# Mutating an antibody against SecB

The target is SecB from Burkholderiales, a chaperone that keeps proteins unfolded for export. The site is a stretch of beta strands and nearby loops, where glutamates lie among small polar and hydrophobic side chains.

Target sequence: MQDKTCNIVAQYVQALYATAHVRPYENKSQVSNAVSVELTSEALEHPGHHRVELSVTVEATNEEGVLCFEAGAALEAIVAHANLTDEELAAMLERQIPGLLIGNIRAAISTATMQTGYGPITLPPLSGEQLLALARKKTGE

Starting antibody Fv: VH: QVQLVQSGAEVKKPGASVKVSCKASGYSFRHRDMNWVRQAPGQGLEWMGEIYAKNGDTYYDEKFQGRVTMTRDTSISTAYMELSRLRSDDTAVYYCARAASKGNYVIAYWGQGTTVTVSS VL: DIQMTQSPSFLSASVGDRVTITCRASQSISDKLAWYQQKPEKAPKRLIYKASTLLSGVPSRFSGSGSGTEFTLTISSLQPEDFATYYCQQFETSRPTFGQGTKLEIK

A model of the two together, with the target as the first chain:
């Protein structure tokens, strides 16, 4: 019986941004921050390889419903795996690997927002299960 | 600053197709839905459908199912709406539009509109 | 889906008049209703968020009220620039639905 393996063989930032849409001193009402999480995975042509992407968006919206500020990061990991069942692979791609990525995304967003008039914004620590709960599909479900 | 800039006016004959483009700037296009809304002369606003830019998933109003195709090109932050088998009652201004935020579905950003005229 | 019904469809009024436009939802939308003003050949412009909150730059003669299924937009003293078409939109669901519009014309 061959050993089961699952490793991150590459990791990189796909996107990182912070944008003020309203100058902080011109905004006249309270802002509230909302966090959106998206998780995707894709089998690559290289056998036994997947790309996992964890994307996080933070939006500061005022009481008028105006988006005053947004920041986000998308981090991708290339995962090499062998001898996993379909169920084991799904668990790795959907929970375990994303859990390893969240710390880097938290740091990226904290750093990007630290010098803005709307930040700093630091995401709470999240488990893989909590990431799945936040990473709702936009299919009308 | 969020901006949605649409392609220019089109004149088409019945039975043809039209493809309207909408170039987005000032936000992360890849992580947002784009809506398409049309308005016939003297009529109200009619939602046609939406596309999620990242994966291309679409949801069309039943009225347009089978005739509308929404696509995007994330490398140039551009959404497209194509309407086929045009009829004279498809004469309208077509808008791309974006909600205020991912969790707040009020429409907050509108393109300038693209007039499509269908006449023989 | 949630149906939005506006009344009246057409309204003729004079500068200085007070007007009221009503929007009804087919089911409760809480306070998730916005009002738009649209002038000819222009995209809609949002006036009111969450039934009653005026956007910055909107004149104070505009006001909104209501919750649940019944909503009103009121213009307390019409000005020449207020002659336009007004739409409501529910945003309780991710599929936007609009009222059919109210065209406000000068008498």
């Amino acid at each position: 019986m061959q050993d089961k393996t699952c490793n991150i063989v590459a990791q990189y930032v796909q996107a990182l941004y912070a944008t003020a849409h309203v100058r902080p001193y011109e905004n006249k009402s309270q802002v509230s921050n909302a966090v959106s999480v998206e998780l995707t995975s894709e089998a690559l042509e290289h056998p036994g390889h997947h790309r996992v992407e964890l994307s996080v968006t933070v939006e500061a919206t005022n009481e008028e419903g105006v988006l005053c500020f947004e920041a986000g990061a998308a981090l991708e990991a290339i995962v090499a795996h062998a001898n996993l069942t379909d169920e084991e692979l799904a668990a790795m791609l959907e929970r375990q690997i994303p859990g390893l990525l969240i710390g880097n995304i938290r740091a990226a967003i904290s750093t990007a927002t630290m010098q803005t008039g709307y930040g700093p914004i630091t995401l709470p620590p999240l488990s893989g299960e909590q990431l799945l709960a936040l990473a709702r599909k936009k299919t009308g479900e | 600053q969020v901006q949605l800039v649409q392609s220019g006016a089109e004149v088409k004959k019945p039975g043809a197709s039209v493809k309207v483009s909408c170039k987005a700037s000032g936000y992360s296009f890849r992580h947002r839905d784009m809506n398409w809304v049309r308005q016939a002369p003297g009529q109200g606003l009619e939602w046609m459908g939406e596309i999620y830019a990242k994966n291309g998933d679409t949801y069309y109003d039943e009225k347009f199912q089978g005739r509308v195709t929404m696509t995007r090109d994330t490398s140039i932050s551009t959404a497209y709406m194509e309407l086929s088998r045009l009829r004279s009652d498809d004469t309208a201004v077509y808008y791309c539009a974006r909600a205020a935020s991912k969790g707040n579905y009020v429409i907050a950003y509108w393109g300038q509109g693209t007039t499509v005229t269908v006449s023989s | 889906d949630i149906q939005m019904t506006q009344s009246p469809s057409f309204l003729s009024a004079s500068v200085g008049d007070r007007v009221t436009i009503t929007c009804r939802a087919s089911q409760s939308i809480s306070d998730k209703l916005a009002w738009y003003q649209q002038k000819p050949e222009k995209a809609p412009k949002r006036l009111i968020y969450k039934a009653s909150t005026l956007l910055s730059g909107v004149p104070s003669r505009f006001s909104g009220s209501g919750s649940g299924t019944e909503f009103t937009l009121t213009i307390s003293s019409l000005q020449p620039e207020d002659f336009a078409t007004y739409y409501c939109q529910q945003f309780e669901t991710s599929r936007p639905t609009f009222g059919q519009g109210t065209k406000l014309e000068i008498k």

Binder residues carry the prefix H: for the heavy chain or L: for the light chain, while target residues have no prefix. Numbering is sequential along each chain and follows no antibody scheme. Every structure and every effect on binding described here is computed, with no experiment behind it.

Each candidate is built on, and compared with, the best design so far, called the reference.

## G to H at position H:26

Problem: How does histidine at this CDR-H1 position alter recognition of SecB?

Solution: Predicted recognition is essentially unchanged, so the reference stays. Glycine and histidine alike only graze T19 and H21, so the larger side chain appears to add little. Elsewhere, a backbone hydrogen bond between L:S56 and E64 disappears.

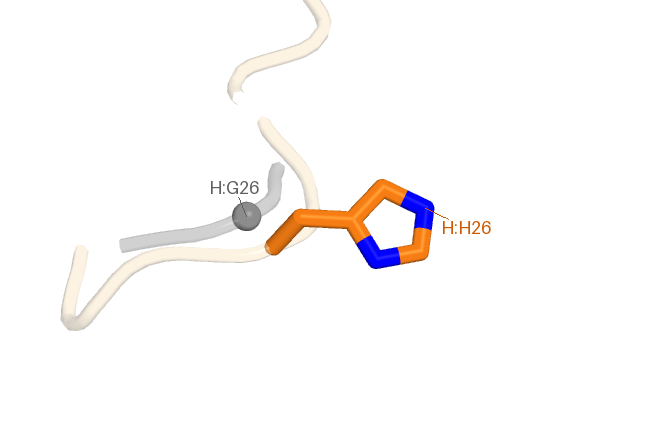
G to H at position H:26, with no target residue near enough to draw; close-ups show the old side chain in gray, the new in orange and target residues in blue. Only one of the repeated predictions is pictured each time, with dashes for its possible hydrogen bonds; the discussion ignores those that don't recur across predictions.

## Y to N at position H:52

Problem: Would asparagine here in CDR-H2 bind less well than the reference in the model?

Solution: Yes, predicted binding is far weaker. H:Y52 lies against E38 and hydrogen bonds to it. Asparagine is shorter and has no ring, so it may be unable to do the same, though the candidate yields no reliable pose to check.

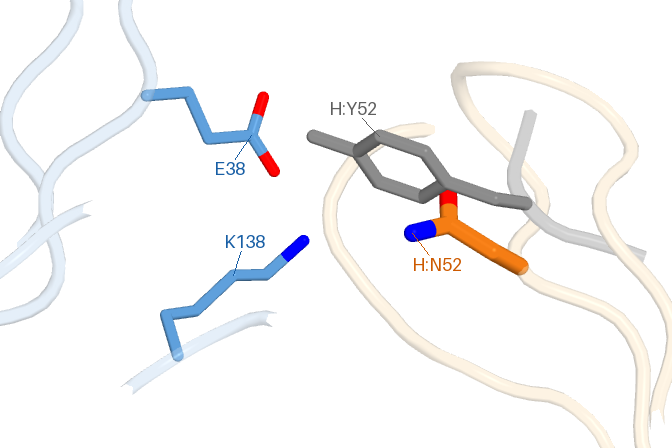
Y to N at position H:52, with target residues E38 and K138.

## Y to R at position H:27

Problem: Were the binder to carry arginine here in CDR-H1, how would it fare?

Solution: Likely worse than the reference. H:Y27 only brushes E70, and a positive charge near that glutamate brings no predicted benefit. The ring may help support the loop, but without a dependable model of the mutant complex, the cause stays open.

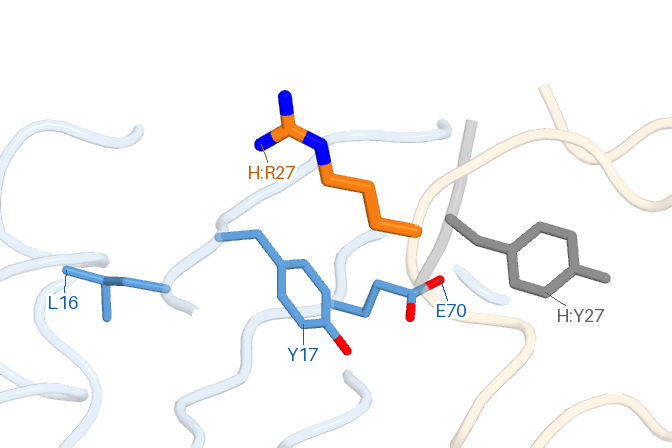
Y to R at position H:27, with target residues L16, Y17 and E70.

## D to W at position H:57

Problem: Which prediction fits tryptophan here in CDR-H2: stronger binder, weaker binder or no change?

Solution: A weaker binder is predicted. H:D57 makes no lasting contact with SecB, and the mutant cannot be placed with confidence, so contacts do not explain the loss. The starting design remains the reference.

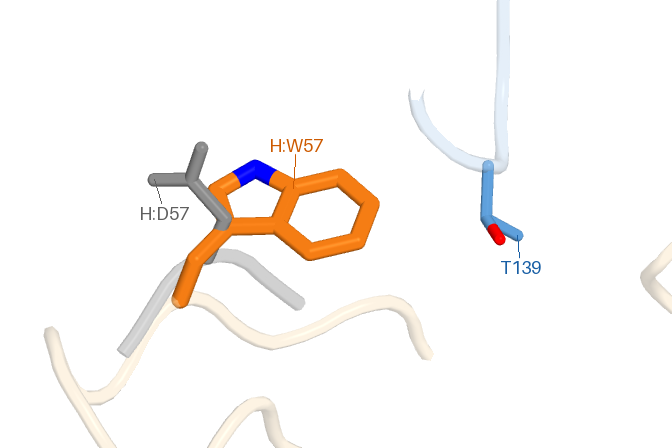
D to W at position H:57, with target residue T139.

## H to Y at position H:31

Problem: What does tyrosine at this CDR-H1 position do to recognition?

Solution: Predicted recognition improves, and this candidate becomes the reference. Histidine hardly reaches S55 and A74, whereas tyrosine settles against them and against A15. These small strand residues probably leave a shallow surface that the larger ring covers more fully.

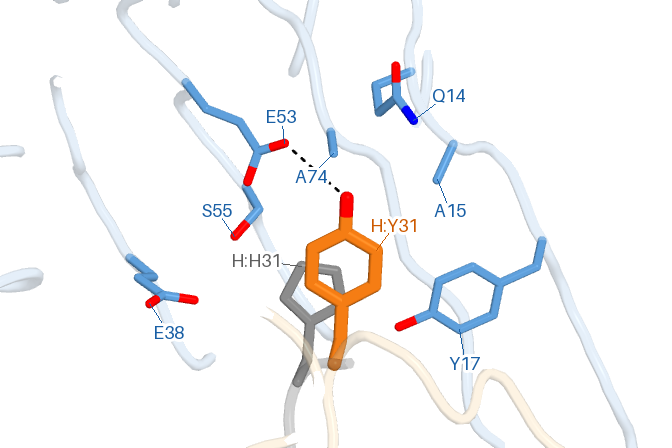
H to Y at position H:31, with target residues including A15, E53, S55 and A74.

## R to Q at position H:32

Problem: Is the candidate with glutamine here in CDR-H1 expected to bind less well than the reference?

Solution: Yes, it is predicted to bind less well, so arginine stays. H:R32 forms salt bridges with E59 and E70, while neutral glutamine offers only a hydrogen bond to E59. H:S101 gains packing against E59, apparently too little to replace the charge pairing.

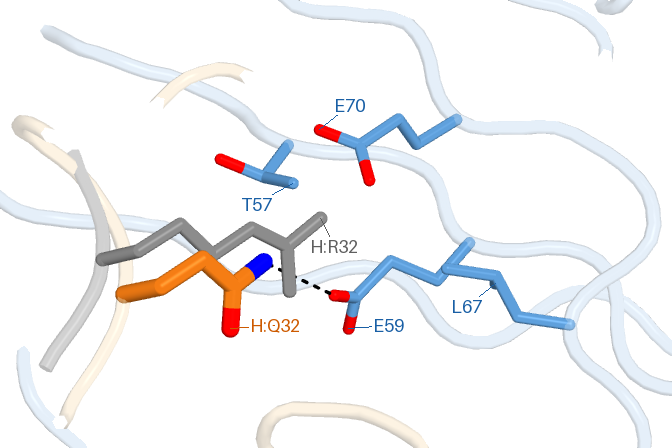
R to Q at position H:32, with target residues T57, E59, L67 and E70.

## G to Y at position H:103

Problem: How would the binder fare with tyrosine at this CDR-H3 position?

Solution: Likely worse than the reference. Glycine skims E59 and T139, while tyrosine rests against S36. That new packing does not explain the decline; perhaps the loop needs glycine's small size or backbone freedom.

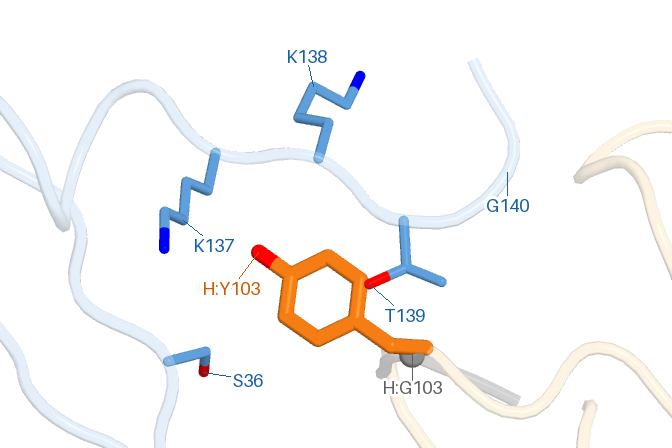
G to Y at position H:103, with target residues including S36, K138 and T139.

## S to I at position H:101 and L to Y at position L:55

Problem: Does this pair sort as a stronger binder, a weaker binder or no change in the model?

Solution: A much weaker binder is predicted, and neither mutation is kept. In the reference, H:S101 in CDR-H3 lightly touches E59, as L:L55 in CDR-L2 does E64. Bulkier side chains could crowd those glutamates, but no trustworthy pose emerges, and neither mutation can be blamed alone.

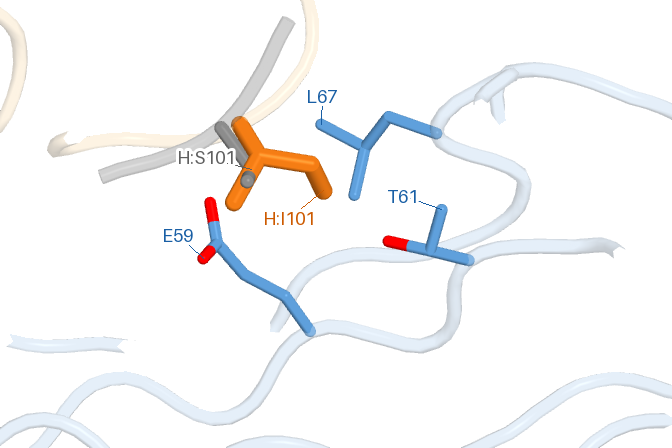
S to I at position H:101, laid onto the earlier design's pose, with target residues E59, T61 and L67.

## S to Y at position H:28

Problem: How does recognition respond to tyrosine at this CDR-H1 position?

Solution: Recognition improves in the model, and H:Y28 joins H:Y31 in the reference. Serine already sits against the target's Y17; tyrosine keeps that contact and extends to A15. A broad ring plausibly buries more of this fairly hydrophobic patch.

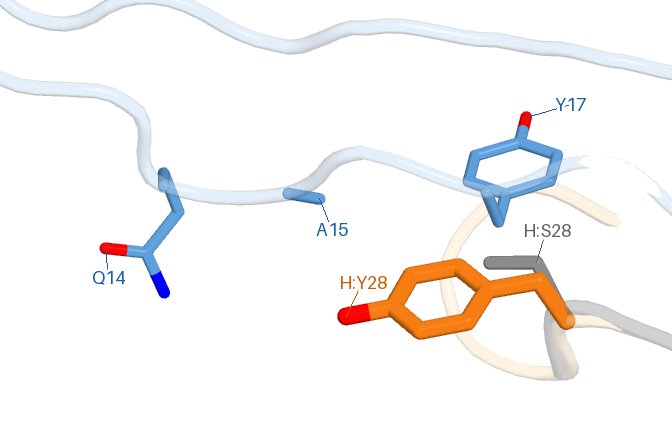
S to Y at position H:28, with target residues Q14, A15 and Y17.

## D to N at position H:57

Problem: Would asparagine here in CDR-H2 lower predicted binding?

Solution: No, the candidate is expected to bind about as well, and the reference stays. Neither side chain holds a steady contact with SecB. Since removing the charge makes little difference, the earlier loss with tryptophan may reflect its bulk or hydrophobicity.

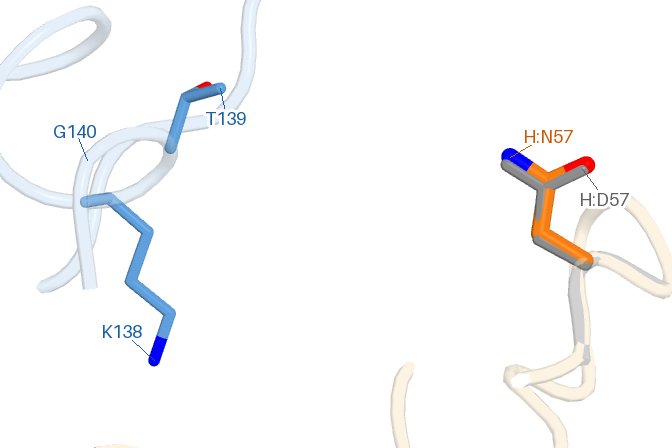
D to N at position H:57, with target residues K138, T139 and G140.

## Y to F at position H:31 and D to Y at position H:33

Problem: Were the binder to carry both CDR-H1 mutations, how would it compare with the reference?

Solution: Likely far worse, so neither is kept. In the current reference, H:Y31 hydrogen bonds to E53. Phenylalanine still lies against S55 and A74 and adds Y17, but lacks the hydroxyl for that bond. H:D33 has no stable target partner, while its replacement leans on K138.

Elsewhere, H:E50 gains a salt bridge with K138 and H:S101 packs against E59, but H:K54 loses its hydrogen bond to T40 and H:R98 its salt bridge with E70. The lost polar contacts may outweigh the gains, though the effects of the two mutations cannot be separated.

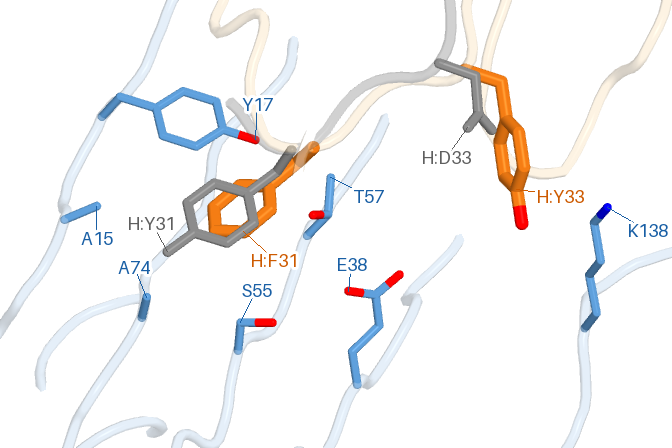
Y to F at position H:31 and D to Y at position H:33, with target residues including Y17, S55, A74 and K138.

## R to Q at position H:32, with H:Y28 present

Problem: On the current reference, is the prediction for glutamine stronger binding, weaker binding or no change?

Solution: Much weaker binding is predicted. Again the salt bridges to E59 and E70 give way to a hydrogen bond with E59, and H:S101 gains packing there. A loss in both backgrounds suggests that this acidic patch favors a positive partner.

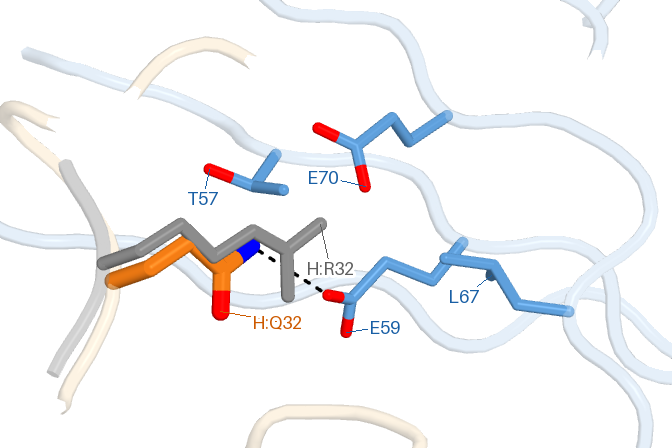
R to Q at position H:32, with target residues T57, E59, L67 and E70.

## A to L at position H:100 and S to T at position H:101

Problem: How do these neighboring CDR-H3 mutations alter recognition?

Solution: Predicted recognition improves, and both enter the reference. Alanine only grazes G65 and L67, whereas leucine nestles against G65, V66 and L67, a nonpolar loop segment suited to its hydrocarbon side chain. Threonine packs against E59, where serine just brushes E59 and T61.

L:Y49 loses its packing against E63, but the closer fit of CDR-H3 seems to outweigh that. Either mutation, or both, could account for the gain.

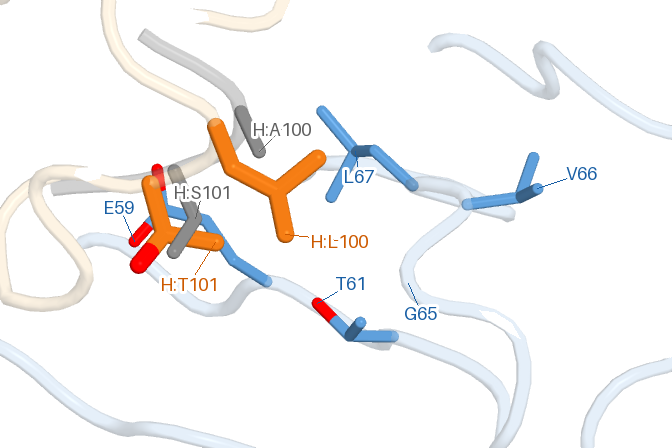
A to L at position H:100 and S to T at position H:101, with target residues E59, T61, G65, V66 and L67.

## T to A at position L:93 and S to K at position L:94

Problem: Would this CDR-L3 candidate be expected to bind less well than the reference?

Solution: No, predicted binding is about equal, and the pair is not carried forward. L:T93 has no persistent contact, and alanine scarcely reaches E141. At L:94, serine's hydrogen bond to E141 gives way to lysine packing against G140, possibly an even trade.

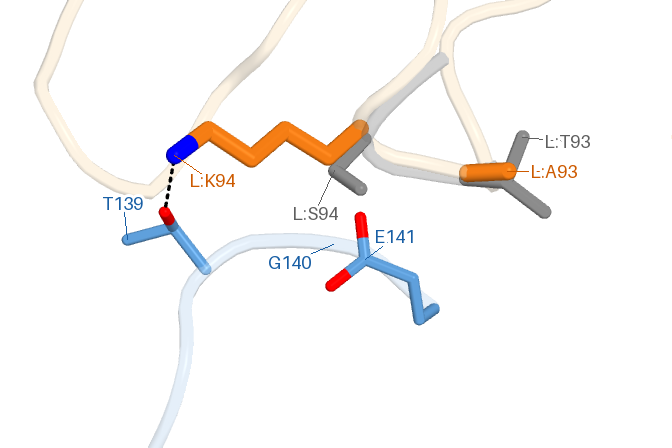
T to A at position L:93 and S to K at position L:94, with target residues T139, G140 and E141.

## Y to L at position H:52

Problem: How would the binder fare with leucine at this CDR-H2 position?

Solution: Likely worse than the reference, so tyrosine stays. Leucine keeps neither the hydrogen bond nor the packing with E38. H:R30 gains a salt bridge to E53, while H:K102 stops packing against E59. Together with the asparagine result, this suggests that the position benefits from tyrosine's combination of reach, ring and hydroxyl.

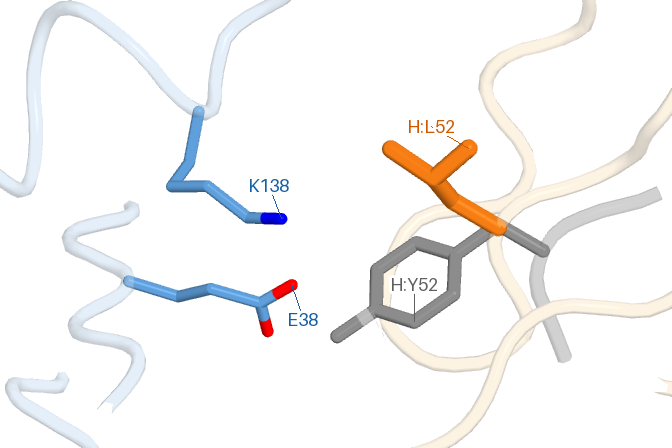
Y to L at position H:52, with target residues E38 and K138.

## The resulting design

The best design overall carries S to Y at position H:28, H to Y at position H:31, A to L at position H:100 and S to T at position H:101. It is predicted to bind far better than the start, and its interface is modelled with confidence.

Final sequence: VH: QVQLVQSGAEVKKPGASVKVSCKASGYYFRYRDMNWVRQAPGQGLEWMGEIYAKNGDTYYDEKFQGRVTMTRDTSISTAYMELSRLRSDDTAVYYCARALTKGNYVIAYWGQGTTVTVSS VL: DIQMTQSPSFLSASVGDRVTITCRASQSISDKLAWYQQKPEKAPKRLIYKASTLLSGVPSRFSGSGSGTEFTLTISSLQPEDFATYYCQQFETSRPTFGQGTKLEIK

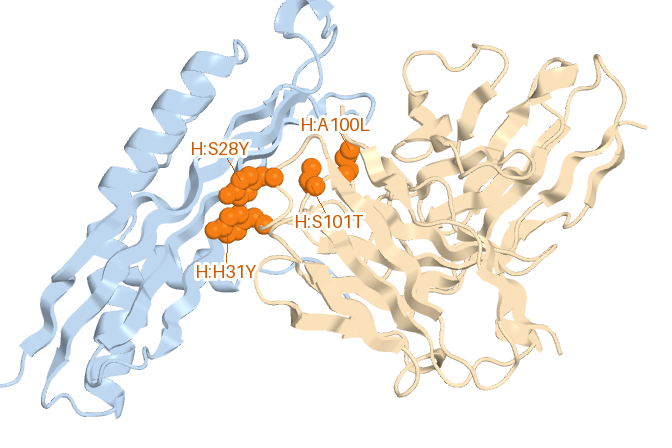
The whole final complex, with SecB in pale blue, the binder in pale orange and side chains that differ from the start as orange spheres.

## What SecB wants from a binder

The predictions favor positive charges and hydrogen bond donors facing the strand glutamates. H:R32 pairs with E59 and E70, H:R98 with E70, and H:K54 with E38 and E53, while H:Y52 hydrogen bonds to E38. Of these positions, only H:32 and H:52 are probed by mutation.

They also favor tyrosines at H:28 and H:31 over the patch formed by A15, Y17, S55 and A74, with the H:Y31 hydroxyl reaching E53. In CDR-H3, the preferred pair is H:L100 against the G65 to L67 loop and H:T101 against E59, beside H:K102 lying across S36, T57 and E59. The light chain adds loop contacts at E64, G65 and E141.

The predictions argue against glutamine at H:32, smaller nonaromatic residues at H:52, arginine at H:27, and large rings at H:57 or H:103. They also disfavor H:F31 with H:Y33, and H:I101 with L:Y55, each judged only as a pair. Added bulk appears most useful where it extends an existing contact over small or hydrophobic target residues and leaves the surrounding charge pairs intact.